Substitutions in a minibinder against a thioesterase-like protein

The target is the fluoroacetyl-CoA-specific thioesterase-like domain-containing protein from Thermotogota.

Target sequence, possibly a single domain: MTTMGIETTLSNLVGQSQNYQFRVKESDLWQEDPWVLDLKVLSSRALIHRLFEFSHQFLIEHVFGAELAFAVTDLEYRHLAPTPLGSAITVRLTVDYTLRNHVYFQFVAFDEHEEIANGRISRVVLSKDFIGRNIQHKLL

Starting binder sequence: MPELLKEVPEGEVTFSIYQDDDGRYIVAKEFPDGTLLVLAFLKDPSYEYVKETINRNIERYRASQ

Predicted structure:
């Protein structure tokens, strides 16, 4: 895929939104200390992981090309409220703007009661070859 | 849509500063094929700090040549 083709493809995504949903499961729970285990609430780590998965899924579905990488380049995250095990979470991703081969998302996450997190995620679209060339000096 | 504020050509690459609609600054390095790598994404900086950031990256690039 050419750089001009990627730039055009990404610029056409500006303003698009996608909703993603999941339920809080045991592996998503906050467990940094023994005394919080009984609370059975969603961890920020798990929600951030899902945000990375969703932003990648969005790009996989809209940007086509052989051996493209969609690396996370920036994260702005605010966790605003706790969510218990078993709750449904909706994440809305919106493409705020693009710059060449970069995509800047805004996100909001809701449980069944309220907004629980918001922020921004950015990803860069690069070829495998570009990444390989840029790490060559570190492998010598 | 980020606005290009400055470009500094350095050999085969071009360093640049953009500002988005929220006032954030993006310092980047552009390769000949048009690929951009973001070197810094700055929230609420002084413009002096933005200039220091791009200059530091230019100096590092020069030293590596």

Every complex here is a computed model, and every binding outcome is a prediction rather than a measurement.

1. The first mutant changes binder Tyr18 to Leu, Glu30 to Tyr and Phe41 to His, and is predicted to bind far more weakly than the starting design, our initial reference. Originally, Tyr18 rests on target Leu99, Glu30 pairs with target Arg100, and Phe41 lies against target Asp74 and Tyr104. The mutant has no reliable placement, perhaps because a salt bridge and nonpolar surface disappear together.

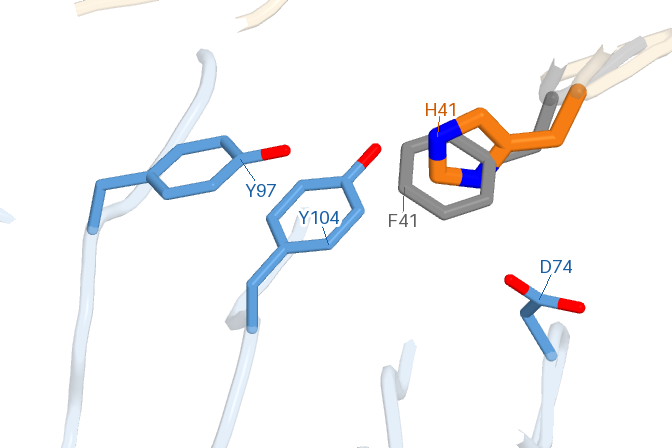
Binder Phe41 to His near target Asp74, Tyr97 and Tyr104, with the old side chain gray, the new one orange and target residues blue. The close-ups each come from a single predicted structure, whose polar contacts are dashed; the text goes by what most predictions agree on, which may be fewer bonds.

2. With Tyr18 to Val, Asp33 to Ser and Thr35 to Ser in the binder, predicted binding falls sharply. In the reference, the Asp33 loop makes a backbone hydrogen bond with target Thr3, and Thr35 touches target Phe130. Shrinking residues 18 and 35 could weaken hydrophobic packing, but the new complex is too uncertain to confirm it.

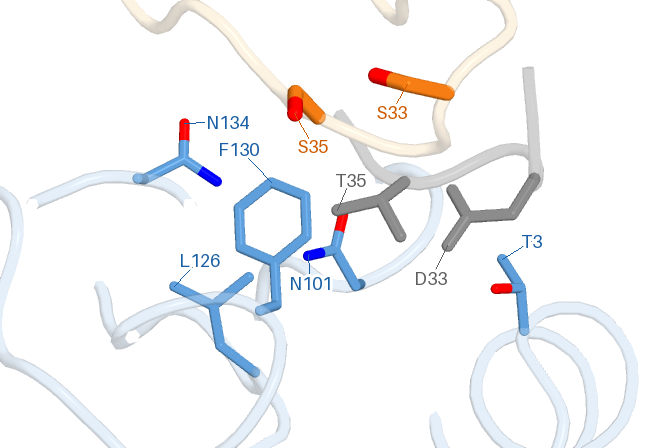
Binder Thr35 to Ser and Asp33 to Ser, overlaid on the reference pose near target Thr3 and Phe130.

3. Judged against the reference, binder Pro2 to Trp, Thr35 to Trp and Leu36 to His greatly diminish predicted binding. Pro2 normally meets target Tyr97, while Leu36 nestles among target Leu99, Arg100 and His102 and makes a backbone hydrogen bond with Asn101. No convincing complex forms, possibly because these sites tolerate bulky or polar rings poorly.

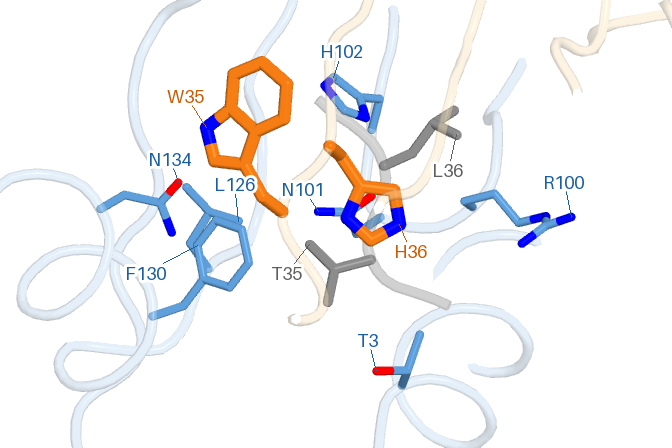
Binder Leu36 to His and Thr35 to Trp, overlaid on the reference pose near target Asn101, His102 and Phe130.

4. The mutant carrying Glu30 to Arg and Phe31 to Met is expected to bind much more weakly. On the binder's third strand, the acidic partner of target Arg100 becomes a like charge, and the ring against target Phe130 becomes a flexible chain. Either could explain why the model finds no settled arrangement.

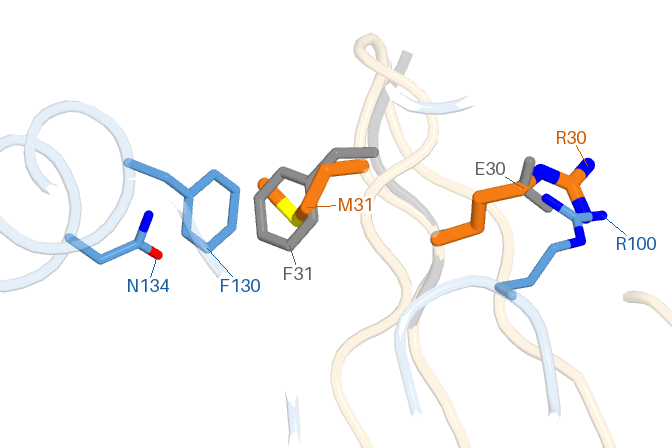
Binder Phe31 to Met and Glu30 to Arg, overlaid on the reference pose near target Arg100 and Phe130.

5. With binder Asp21 to Lys in place, predicted binding rises. The loop aspartate has no consistent partner, whereas lysine forms a salt bridge with target Asp96. A longer, positive side chain apparently suits this acidic spot, and the mutant becomes the reference.

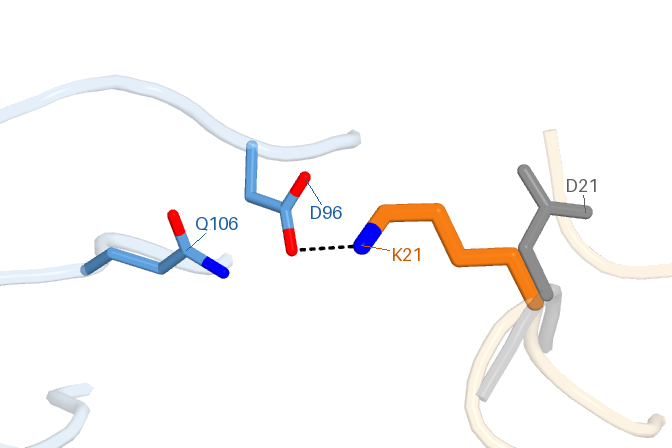
Binder Asp21 to Lys near target Asp96 and Gln106.

6. Against this new reference, binder Tyr18 to Asp, Glu30 to Asp and Leu37 to Asn confer much poorer predicted binding. Leu37 ordinarily covers target Leu126 and Phe130, so two hydrophobic contacts now receive polar groups, while the acid facing target Arg100 shortens. All are plausible costs, though the mutant's position is unresolved.

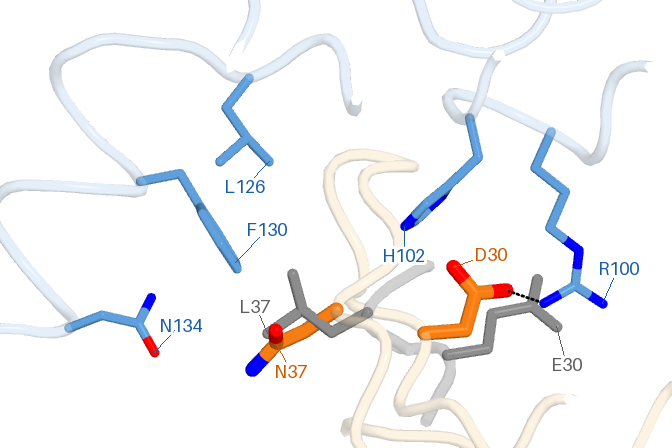
Binder Leu37 to Asn and Glu30 to Asp near target Arg100, Leu126 and Phe130.

7. Tested alone, Val50 to Ala gives a binder predicted to bind far more weakly. This helix residue has no lasting contact with the target, yet the mutant no longer docks convincingly. Looser packing within the binder is conceivable, but the interface offers no explanation.

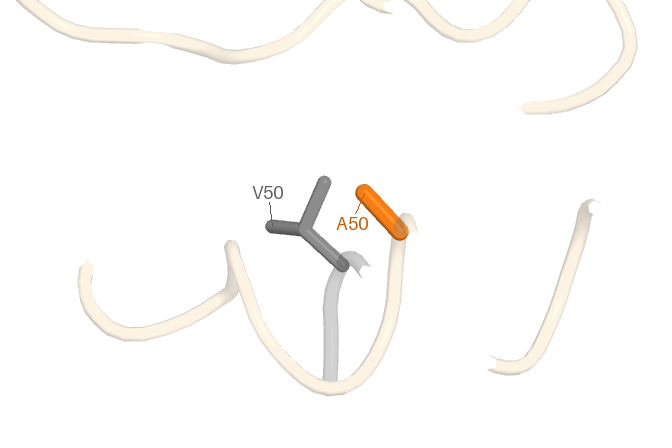
Binder Val50 to Ala, with no target residue close enough to draw.

8. With binder Phe41 to Tyr and Val50 to Ala together, predicted binding falls. Tyr41 stays against target Asp74 and trades packing with Tyr104 for hydrogen bonds to target Tyr97 and Arg120. Elsewhere, binder Asp33 gains a salt bridge to target Arg133, and binder Arg24 loses its packing against target Arg120. The drop is smaller than with Ala50 alone, suggesting that the added hydroxyl helps.

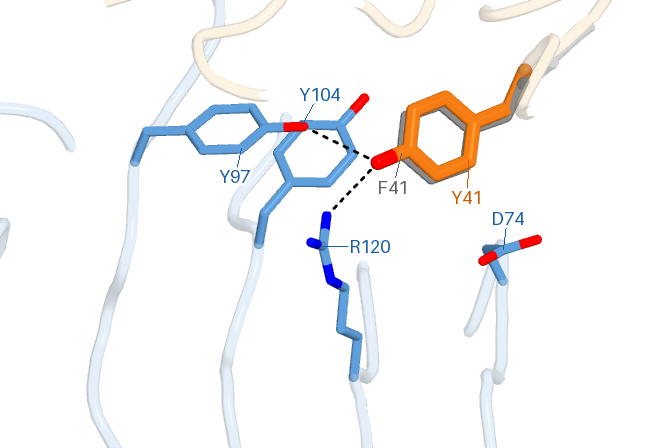
Binder Phe41 to Tyr among target Asp74, Tyr97, Tyr104 and Arg120.

9. Relative to the reference, binder Met1 to Ser greatly reduces computed binding. The terminal methionine only grazes target Thr98, so its contacts do not explain why the mutant lacks a dependable binding mode.

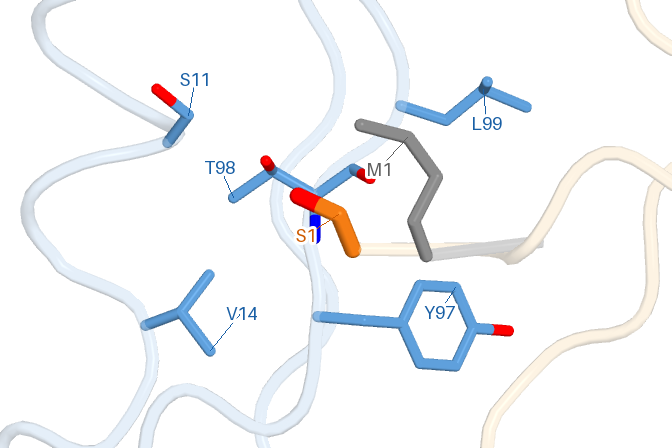
Binder Met1 to Ser, overlaid on the reference pose near target Tyr97, Thr98 and Leu99.

10. A mutant combining Asp22 to Glu, Glu30 to Leu and Leu36 to Ser is predicted to bind far more weakly. It lengthens the acid paired with target Arg120, removes the charge paired with Arg100, and strips the leucine from target Leu99, Arg100 and His102. Without a trustworthy complex, these effects cannot be separated.

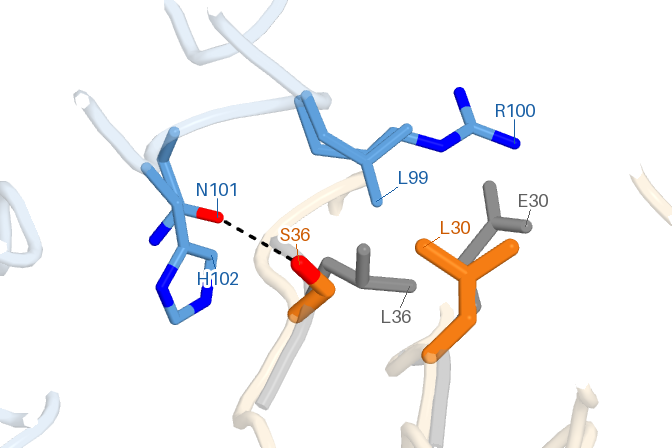
Binder Leu36 to Ser and Glu30 to Leu near target Leu99, Arg100, Asn101 and His102.

11. With binder Pro2 to Leu, Leu36 to Val and Leu37 to Met, modelled binding drops steeply. All three stay nonpolar, yet the binder cannot be placed reliably. I infer that shape matters as well as hydrophobicity somewhere among their contacts, which include target Tyr97, Leu99 and Phe130.

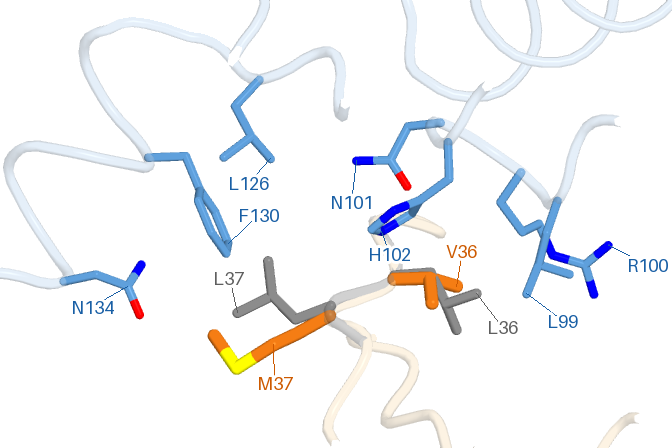
Binder Leu36 to Val and Leu37 to Met near target Leu99, His102, Leu126 and Phe130.

12. Compared with the reference, binder Lys21 to Tyr and Phe31 to Met confer much weaker predicted binding. Tyrosine cannot keep the salt bridge to target Asp96, and methionine offers no ring to target Phe130. Both Met31 mutants so far dock uncertainly, but neither isolates that substitution.

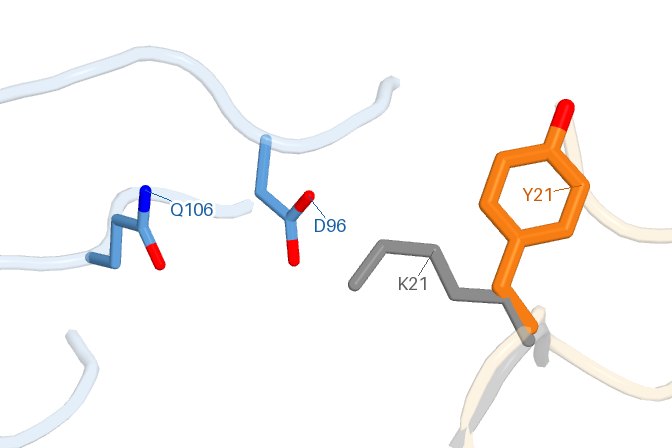
Binder Lys21 to Tyr near target Asp96 and Gln106.

13. The single mutant Asp22 to Ser is expected to bind more weakly. Binder Asp22 bridges to target Arg120 while sitting near the like charge of target Asp96. Serine holds no steady contact, and binder Leu36 also loses its packing with target His102. The salt bridge seems worth more than relief from the repulsion.

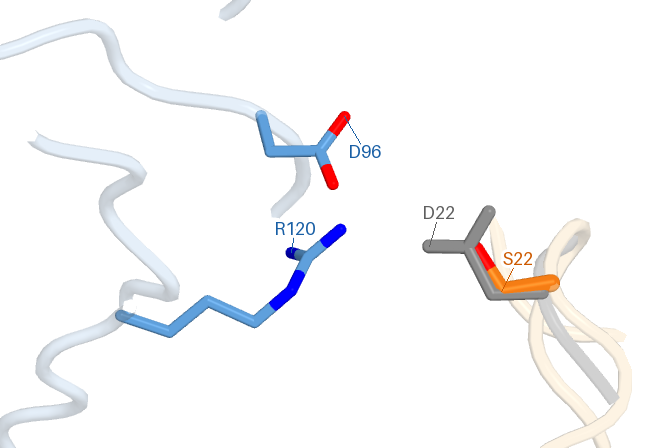
Binder Asp22 to Ser near target Asp96 and Arg120.

14. With binder Ile26 to Phe and Phe41 to Trp, predicted binding falls a long way. Ile26 sits against target Leu99 in the reference, and Phe41 against target Asp74 and Tyr104. Enlarging both may crowd these neighbouring binder strands, although no clear pose emerges to show it.

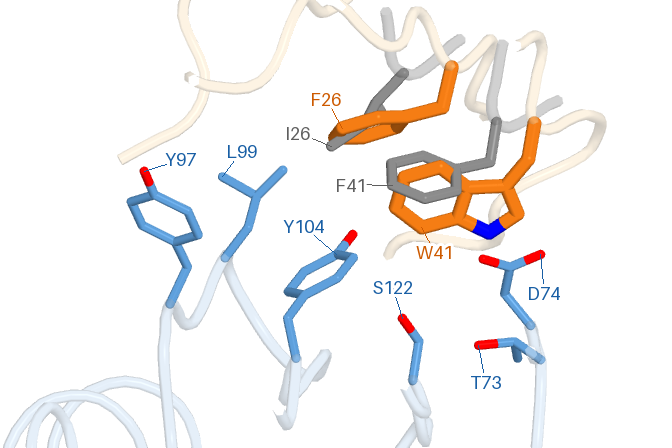
Binder Phe41 to Trp and Ile26 to Phe near target Asp74, Leu99 and Tyr104.

15. Judged against the reference, binder Gln19 to Lys leaves predicted binding about the same. Neither side chain at this second-strand position engages the target consistently, so the added charge appears to have no partner. It is not carried forward.

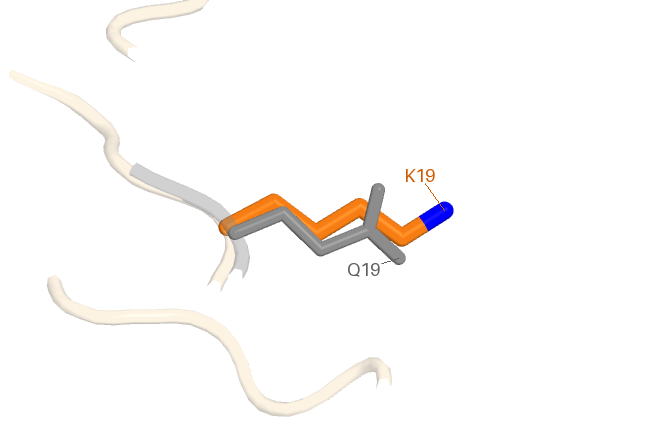
Binder Gln19 to Lys, with no target residue near enough to show.

16. The mutant with Ser16 to Arg and Pro45 to Arg is predicted to bind more strongly. Neither original residue has a regular target partner, and the new contacts do not explain the gain. Binder Arg16 approaches the like charge of target Arg100, binder Arg45 finds no partner, and binder Leu36 loses its packing with target His102. Both arginines enter the reference, with the credit unassigned.

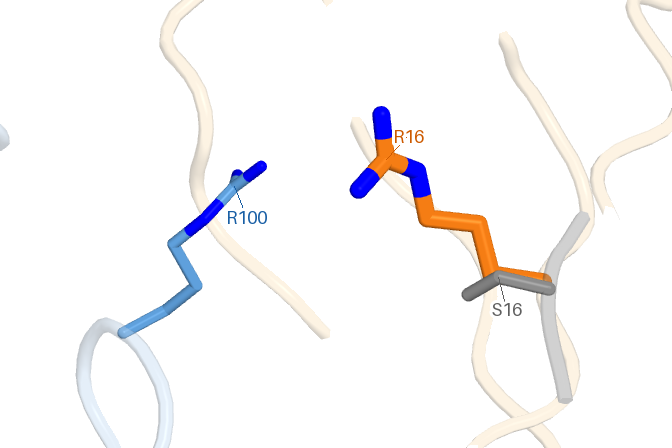
Binder Ser16 to Arg near target Arg100.

17. With binder Met1 to Ser, Phe41 to Tyr and Val50 to Ala added, predicted binding rises. In the current reference, Phe41 lies only against target Asp74; tyrosine also reaches target Tyr104 and hydrogen bonds to Tyr97 and Arg120. Binder Lys21 no longer sits near the like charge of target Arg120, Ser1 just brushes target Thr98, and Ala50 stays off the interface. Tyr41 is the likeliest contributor, but it is not isolated, and all three substitutions appear in earlier losing mutants, so context seems to matter. This becomes the reference.

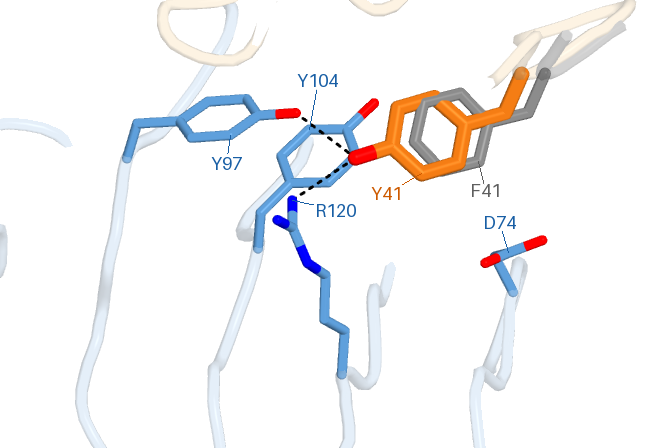
Binder Phe41 to Tyr beside target Asp74, Tyr97, Tyr104 and Arg120.

18. Against that reference, binder Asp20 to Ser and Ile26 to Thr diminish predicted binding. Ser20 still touches target Tyr97 but loses the hydrogen bond, while Thr26 keeps contact with target Leu99. Binder Lys21 loses its bridge to target Asp96, and binder Tyr41 its hydrogen bond to target Arg120, suggesting an interdependent polar network.

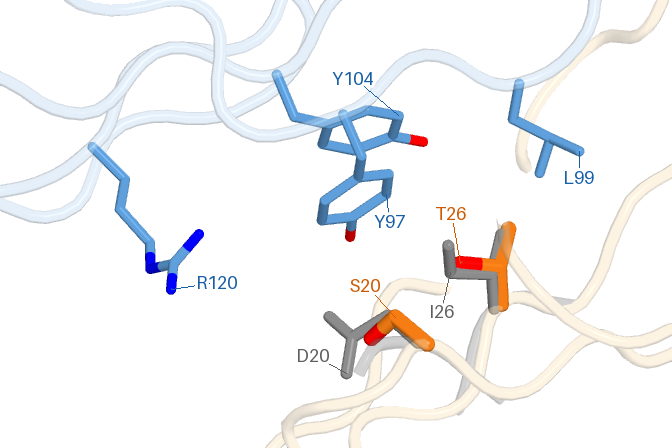
Binder Ile26 to Thr and Asp20 to Ser near target Tyr97, Leu99 and Arg120.

19. The mutant bearing Tyr18 to Trp and Val38 to Ala is predicted to bind more weakly. Trp18 still meets target Leu99, but Ala38 scarcely reaches target His102, which valine covered. Binder Ile26 gains contact with target Tyr97 and Tyr104, while binder Lys21 again approaches target Arg120. Lost packing and renewed repulsion may outweigh the new contacts.

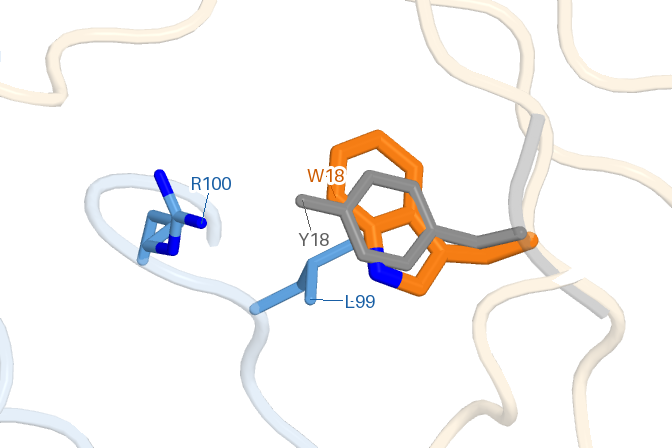
Binder Tyr18 to Trp near target Leu99 and Arg100.

The best design is mutant 17, which carries Ser1, Arg16, Lys21, Tyr41, Arg45 and Ala50. It is predicted to bind far better than the start, with a confidently modelled interface.

Final sequence: SPELLKEVPEGEVTFRIYQDKDGRYIVAKEFPDGTLLVLAYLKDRSYEYAKETINRNIERYRASQ

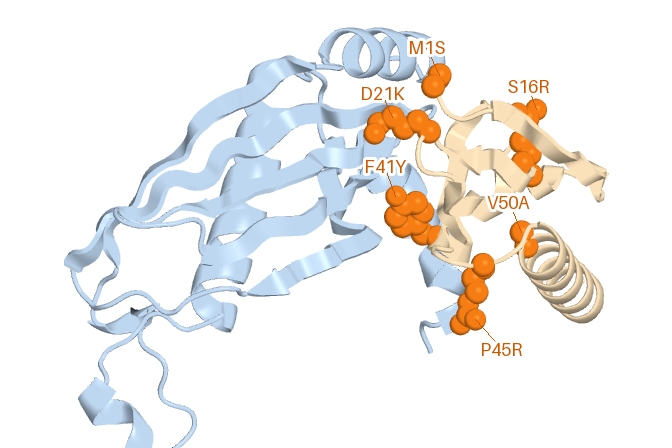
The final complex, with the target pale blue, the binder pale orange and side chains that differ from the start as orange spheres.

The predictions favor a binder whose strands fit two hydrophobic patches. Binder Pro2, Tyr18, Ile26 and Leu36 gather around target Leu99, with Val38 against target His102 nearby. Binder Phe31, Thr35 and Leu37 cover target Phe130. Mutants that shrink, enlarge or add polarity to these side chains fare worse, although each carries several substitutions.

Around those patches, the models favor complementary charges: binder Lys21 for target Asp96, binder Asp22 for target Arg120, binder Glu30 for target Arg100, and binder Arg24 and Lys43 for target Glu76. Only the first two pairings are tested by single substitutions. Hydrogen bonding groups at binder Asp20 and Tyr41 appear to suit target Tyr97, with Tyr41 also reaching target Arg120.

The predictions argue against removing these charge pairs or assuming that any hydrophobic residue will replace another. They also discourage treating peripheral positions as free, since binder Ser1 and Ala50 are each very costly alone in an earlier background, yet both belong to the best design.